The target was a bacterial protein of the Death-on-curing family.

Target sequence: MTLAPVFLTLEQVLEAHREQLSLFGGSDGVRDQGLLDAALAMPRAGFGGQFAHEDIPAMAAAYLFHIVKNHPFFDGNKRVGADVALIFLALNGLKSLLTNEELVSLTLGVAEGRTSKKDATETLRRKTRRLRRGRKRP

Starting nanobody binder, numbered sequentially along the chain: EVQLVESGGGLVQPGGSLRLSCAASGFSFIISIMSWVRQAPGKGLEWIGRIWPLGDADYNPSLKSLVTISRDNSKNTLYLQMNSLRAEDTATYYCAREGTITKLLVYWGQGTTVTVSS

The predicted pose of the binder on its target:
């Protein structure tokens, strides 16, 4: 029996955004709340009790892709998209094997339209490893 | 405001055991990777280990037989269990929140001092 995915709350995403601005600067604030809500809905999207994104790496890629492409914050969209994707992996028992340079390249590729959501999914599938207890959550 | 408050330090005999606690507030503890670090008098920082949100831990290989990191997400509390303590384990022990992307220790506690002495 597999455990249901654990998704980030809006408040947790906003916390991640504030942290990125604290570390790297930029204008605070949500530029478009509707676009933020839409981006955060995508990883859990589904029909008939089935998720549209078939595994945890696909859902992480959805966080990255839709936060970056929807551009819901005034600043920090790329960093928040990447950060939230990695947090989501960790919440669900996976860790990223991407180097910082690889993560930057992936994220920039999404932002510039060179990397599709499918490509991002495939990258994350290749570049994650299950933590020993990742199949169970407390 | 982010706060990390360590407790449980004190004087302990060689061979003894001690459990340190770290109370966290002001951030989402349950999604955070947390770390323990120590600093012996006159020495640099030594990383002890980290614990992932679901409870898996990575340890400094030189300390892994002596320590266990655990967390209680319902109490926003991080723990460090230390056994078979030696004089060289005398140090100030800090808990910290690890940045998911940067892997830097972003927020630190003020530390709790452990002294191992006959």
């Amino acid at each position: 029996m597999t455990l249901a995915p654990v998704f980030l709350t809006l408040e947790q995403v906003l916390e991640a955004h504030r942290e990125q601005l604290s570390l790297f600067g930029g204008s605070d604030g949500v530029r478009d709340q509707g676009l933020l809500d839409a981006a955060l809905a995508m990883p859990r999207a589904g029909f008939g009790g089935q998720f549209a994104h078939e595994d945890i790496p696909a859902m992480a890629a959805a966080y990255l892709f839709h936060i970056v492409k929807n551009h819901p914050f005034f600043d920090g969209n790329k960093r928040v998209g990447a950060d939230v994707a990695l947090i989501f992996l960790a919440l669900n028992g996976l860790k990223s094997l991407l180097t910082n340079e690889e993560l930057v390249s992936l994220t920039l590729g999404v932002a510039e339209g060179r990397t599709s959501k499918k490509d991002a999914t495939e990258t994350l599938r290749r570049k994650t490893r299950r933590l020993r207890r990742g199949r169970k959550r407390p | 405001e982010v706060q990390l408050v360590e407790s449980g330090g004190g004087l302990v005999q060689p061979g003894g055991s001690l459990r340190l606690s770290c109370a966290a507030s002001g951030f989402s503890f349950i999604i955070s990777i947390m770390s323990w670090v120590r600093q012996a008098p006159g020495k640099g920082l030594e990383w002890i280990g980290r614990i992932w949100p679901l409870g898996d831990a990575d340890y400094n290989p030189s300390l892994k037989s002596l320590v266990t990191i655990s967390r209680d997400n319902s109490k926003n509390t991080l723990y460090l269990q230390m056994n078979s303590l030696r004089a060289e384990d005398t140090a100030t022990y800090y808990c910290a929140r690890e940045g998911t992307i940067t892997k830097l220790l972003v927020y630190w506690g003020q530390g709790t001092t452990v002294t191992v002495s006959s």

All structures and binding effects here were computed, not measured.

## Design 1: D56E

In the binder's CDR2, D56 lay against target L131, R132 and R133 and hydrogen-bonded to the R133 backbone. With D56E, affinity was predicted to hold about steady, so the starting design was kept.

The longer glutamate formed a salt bridge with target R129 and shifted its hydrogen bond to the R132 backbone, while binder D58 paired with target K95. These gains may have merely offset the lost contact with R133.

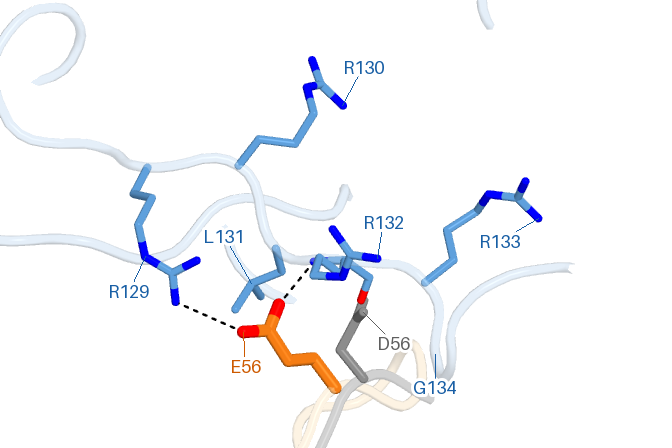
D56E near target R129 and L131 to R133, with the old side chain gray, the new one orange and target residues blue. In every panel, a dashed line is a polar contact in that particular model; some don't hold up in repeat predictions, and the text doesn't count them.

## Design 2: S28R

Binder S28, in CDR1, hydrogen-bonded to target Q12 and made a backbone hydrogen bond with E15. The change was to arginine, and the predicted effect was a far looser hold.

The arginine could not be placed reliably. It may have been too bulky, but there were no dependable contacts to explain the loss.

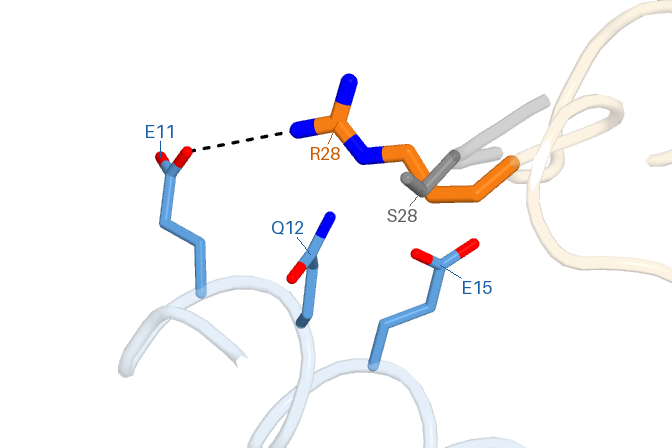
S28R beside target E11, Q12 and E15.

## Design 3: I101P

In the binder's CDR3, I101 rested on target A82, D83 and L103. If tested, I101P was expected to finish far behind the best design so far.

Proline lost target A82. Binder T100 gained hydrogen bonds with target Q20 and D83 but left I87, and binder L54 left target N92. Proline's constrained backbone probably reshaped the loop and disturbed the wider fit.

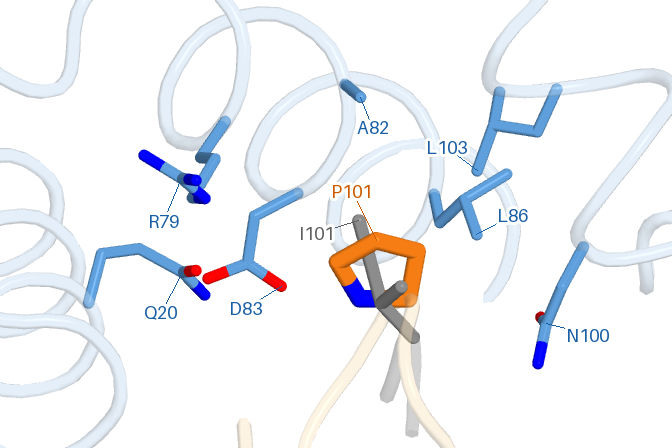
I101P among target Q20, A82, D83 and L103.

## Design 4: R97S

Binder R97, in CDR3, formed a salt bridge with target E19. With serine in its place, affinity was predicted to fall sharply.

Short and uncharged, serine made no lasting contact with the target, suggesting that the charge pair had been an important anchor.

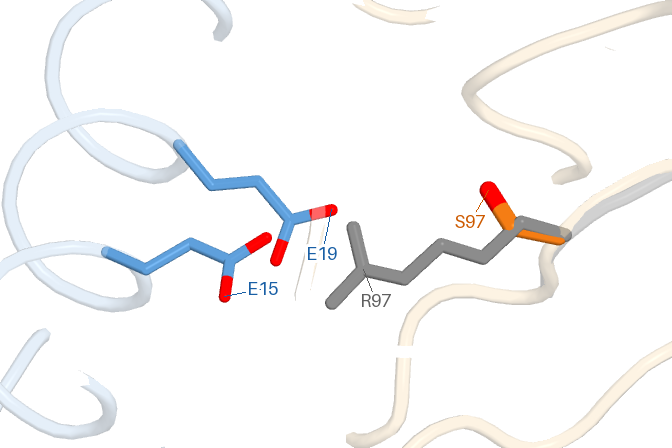
R97S with target E15 and E19.

## Design 5: G99N

Binder G99, also in CDR3, had no consistent partner on the target. Changing it to asparagine tightened the modelled hold, and G99N was carried forward.

The new side chain settled against target L23, probably adding buried surface where glycine had offered little.

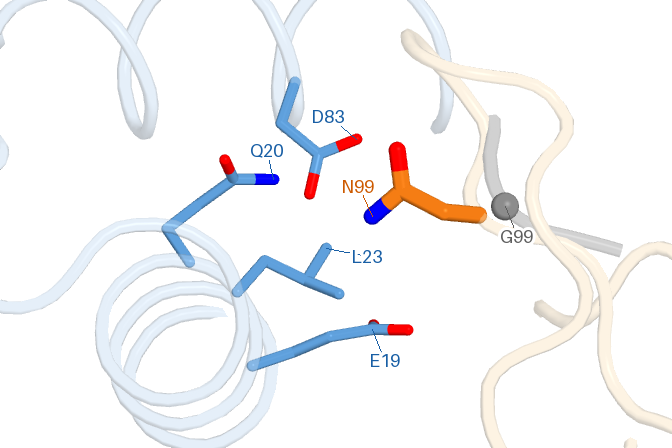
G99N near target E19, Q20, L23 and D83.

## Design 6: T100S

Next along the binder, T100 touched target L86 and I87. In a test, T100S was expected to come out roughly level with the best design so far, and it was not kept.

Lacking threonine's methyl group, serine lost target I87 but retained L86 and hydrogen-bonded to D83. The polar gain apparently balanced the nonpolar loss.

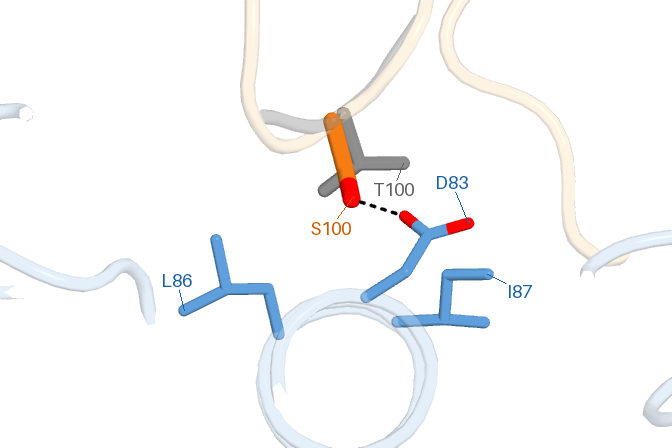
T100S beside target D83, L86 and I87.

## Design 7: S28R

S28R was now combined with G99N, again replacing the binder serine that bonded to target Q12 and E15. For a binder carrying it, computed affinity dropped steeply.

Once more, the arginine's position was uncertain. The mutation in CDR3 had evidently done nothing to accommodate it in CDR1.

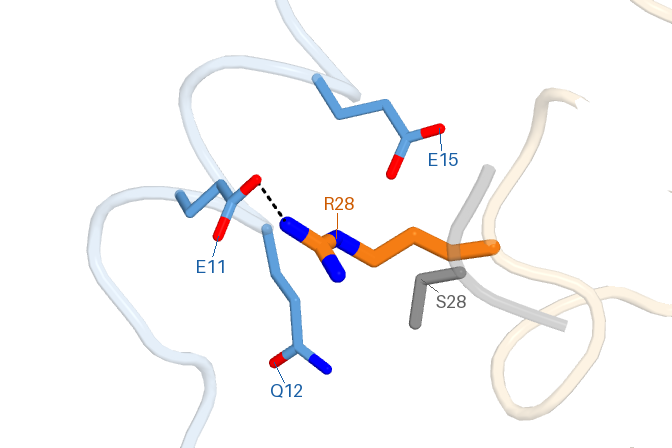
S28R with target E11, Q12 and E15.

## Design 8: G55N

Binder G55, in CDR2, only grazed target G134. The change was to asparagine, and the predicted hold became much looser.

Asparagine found no stable target partner, although binder N99 gained a hydrogen bond to target E19. The contacts did not explain the loss; perhaps the loop needed a backbone shape that glycine adopts most easily.

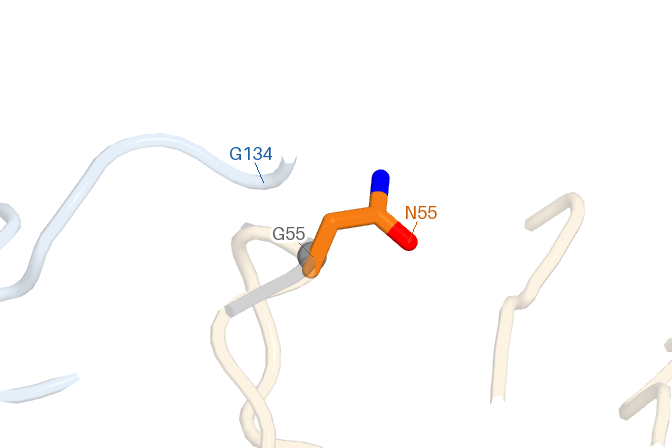
G55N near target G134.

## Design 9: S28I

This mutation removed the hydroxyl of binder S28, the hydrogen-bonding partner of target Q12 and E15. If tested, the design was expected to trail the best design so far by a wide margin.

Isoleucine leaned on target E11, Q12 and E15, and binder P53 reached target L91, but both hydrogen bonds vanished. A branched hydrocarbon probably suited this polar patch poorly.

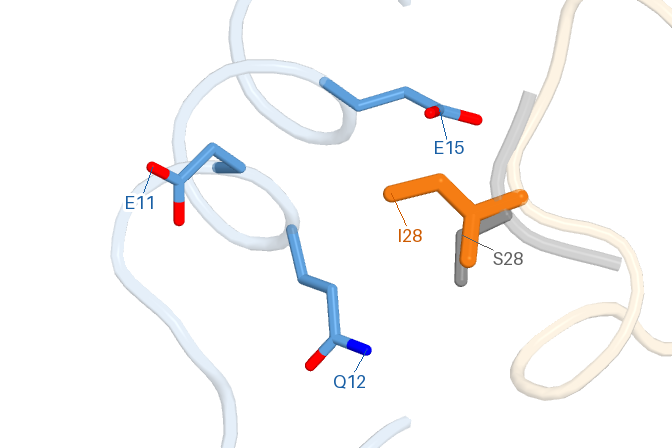
S28I among target E11, Q12 and E15.

## Design 10: G55T

Threonine replaced binder G55, which had just brushed target G134. With this mutation, affinity was predicted to fall a long way.

Threonine only skimmed target R133 and G134. Binder N99 again bonded to target E19, but binder L54 lost target L91. Together with G55N, this suggested that a side chain here strained CDR2.

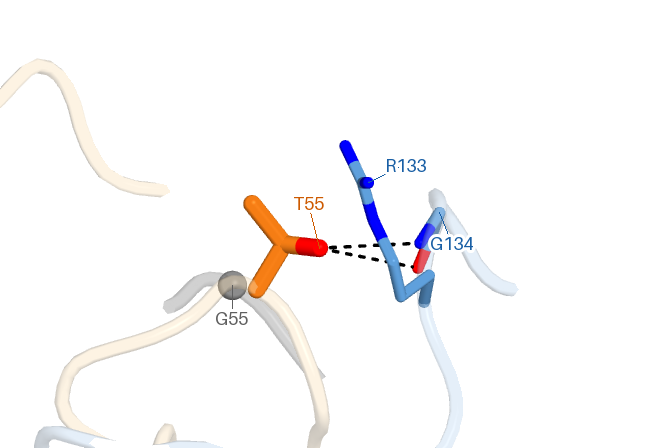
G55T beside target R133 and G134.

## Design 11: L54Y

Binder L54, in CDR2, nestled against target L91 and N92. Changing it to tyrosine greatly loosened the modelled hold.

The ring lay on target G93 and R133 instead. It was probably too large for leucine's place, and its new contacts seemed a poor substitute.

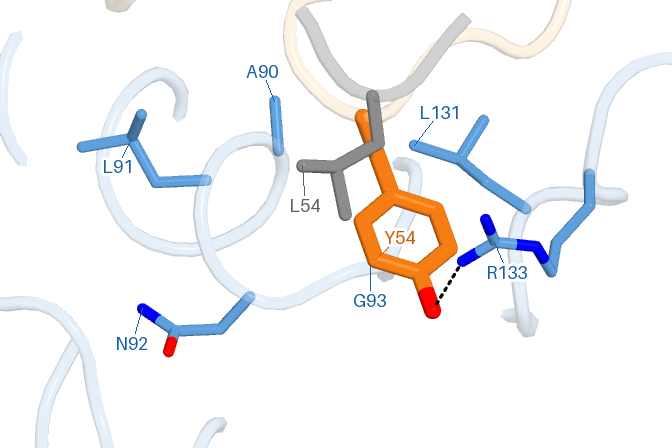
L54Y near target L91, N92, G93 and R133.

## Design 12: I101T

Threonine replaced binder I101, which sat on target A82, D83 and L103. In a test, this design was expected to come out ahead of the best design so far, and I101T joined G99N.

Threonine stayed against target D83 and L103 and hydrogen-bonded to D83, while binder N99 bonded to target E19. The mixed surface plausibly suited a side chain offering a hydroxyl to the acid and a methyl to the leucine, without proline's backbone constraint.

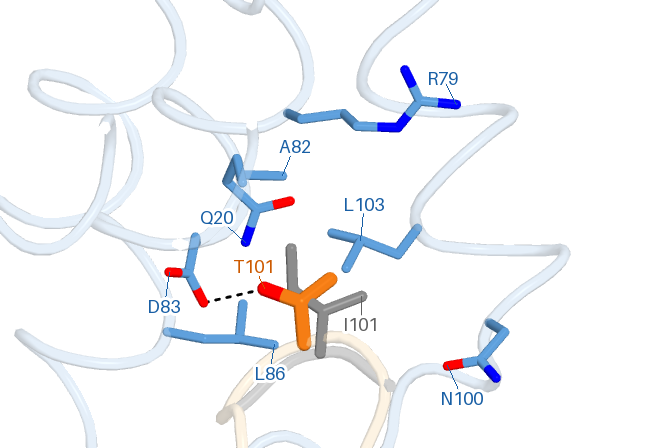
I101T among target A82, D83, L86 and L103.

## Design 13: S28H

Histidine took the place of binder S28, bonded to target Q12 and E15. For a binder carrying S28H, affinity was predicted to fall, so serine stayed.

Histidine contacted target E11, Q12 and E15, kept the backbone hydrogen bond with E15 and added another bond to it. Binder R97 also gained a salt bridge to that glutamate. The lost bond to Q12, or the added bulk, may have outweighed these gains.

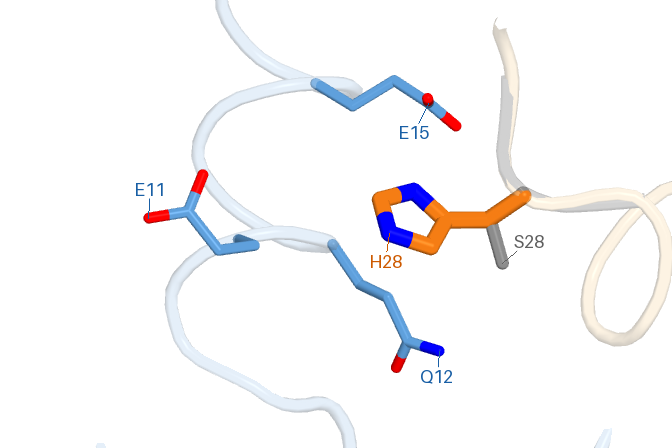
S28H beside target E11, Q12 and E15.

## Design 14: W52Y

Binder W52, in CDR2, covered target A90, K95 and L131. The change was to tyrosine, the predicted hold was tighter, and W52Y was retained.

Tyrosine kept target K95 and L131 but gave up A90. Binder L54 gained a backbone hydrogen bond with target R133, and binder T101 reached target A82 while losing its hydrogen bond to D83. The smaller ring may have let the binder seat itself better.

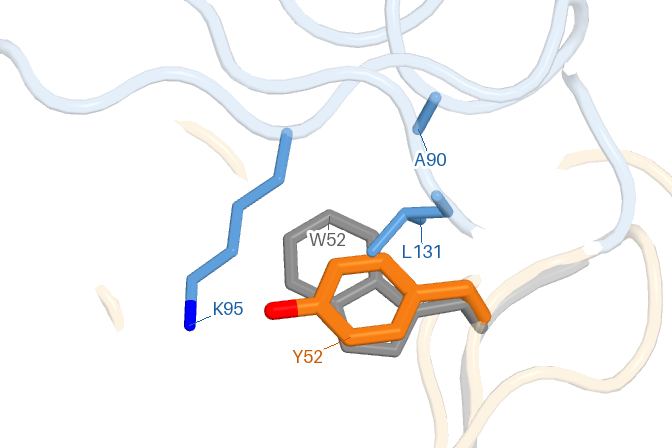
W52Y with target A90, K95 and L131.

## Design 15: T100N

Asparagine replaced binder T100 against target L86 and I87. If tested, T100N was expected to run about even with the best design so far, and threonine was kept.

Asparagine preserved both contacts, which probably explained the tolerance, although binder L54 slipped off target N92.

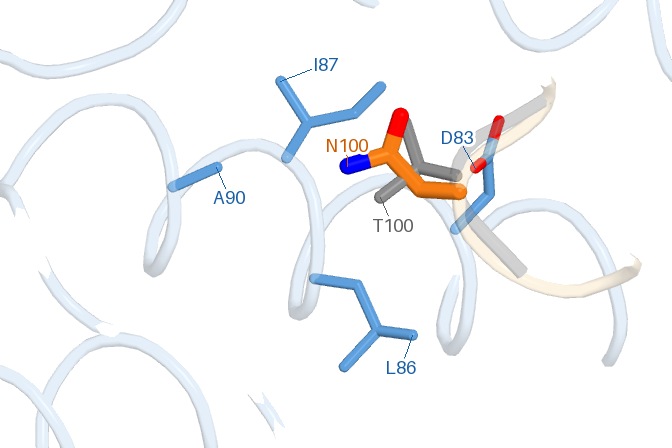
T100N near target D83, L86, I87 and A90.

## What the predictions favored

The best design overall was design 14, which combined W52Y, G99N and I101T and was predicted to bind far better than the starting nanobody.

Its sequence: EVQLVESGGGLVQPGGSLRLSCAASGFSFIISIMSWVRQAPGKGLEWIGRIYPLGDADYNPSLKSLVTISRDNSKNTLYLQMNSLRAEDTATYYCARENTTTKLLVYWGQGTTVTVSS

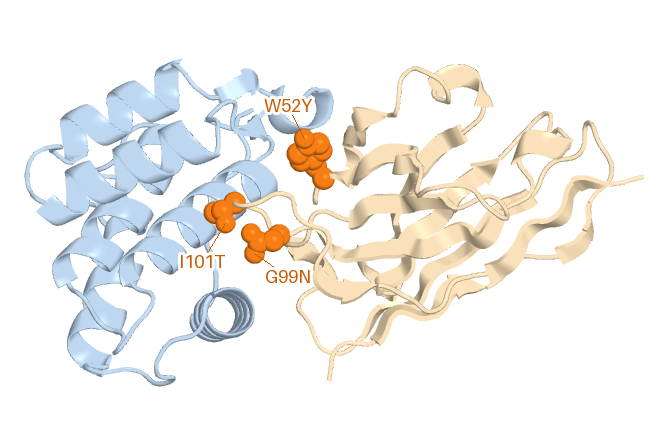
The final complex, with the target pale blue, the binder pale orange and the side chains changed by W52Y, G99N and I101T as orange spheres.

Along the target helix bearing Q12, E15 and E19, the predictions favored well-fitted polar partners on the binder: a small hydrogen-bonding serine at 28, a positive arginine at 97, and an asparagine at 99 that reached both target E19 and L23.

Around target D83, L86, I87 and L103, they favored compact, partly polar side chains. Threonine did best of those tried at binder position 101, while position 100 accepted threonine, serine or asparagine. Binder I31, P53 and V106 supplied nonpolar contacts but were never varied.

In the binder's CDR2, they favored tyrosine over tryptophan at 52, leucine at 54, glycine at 55 and either acidic residue at 56. The binder mutations to avoid, by these predictions, were larger residues at 28, tyrosine at 54, a side chain at 55, loss of the arginine at 97 and proline at 101, even where they created new contacts.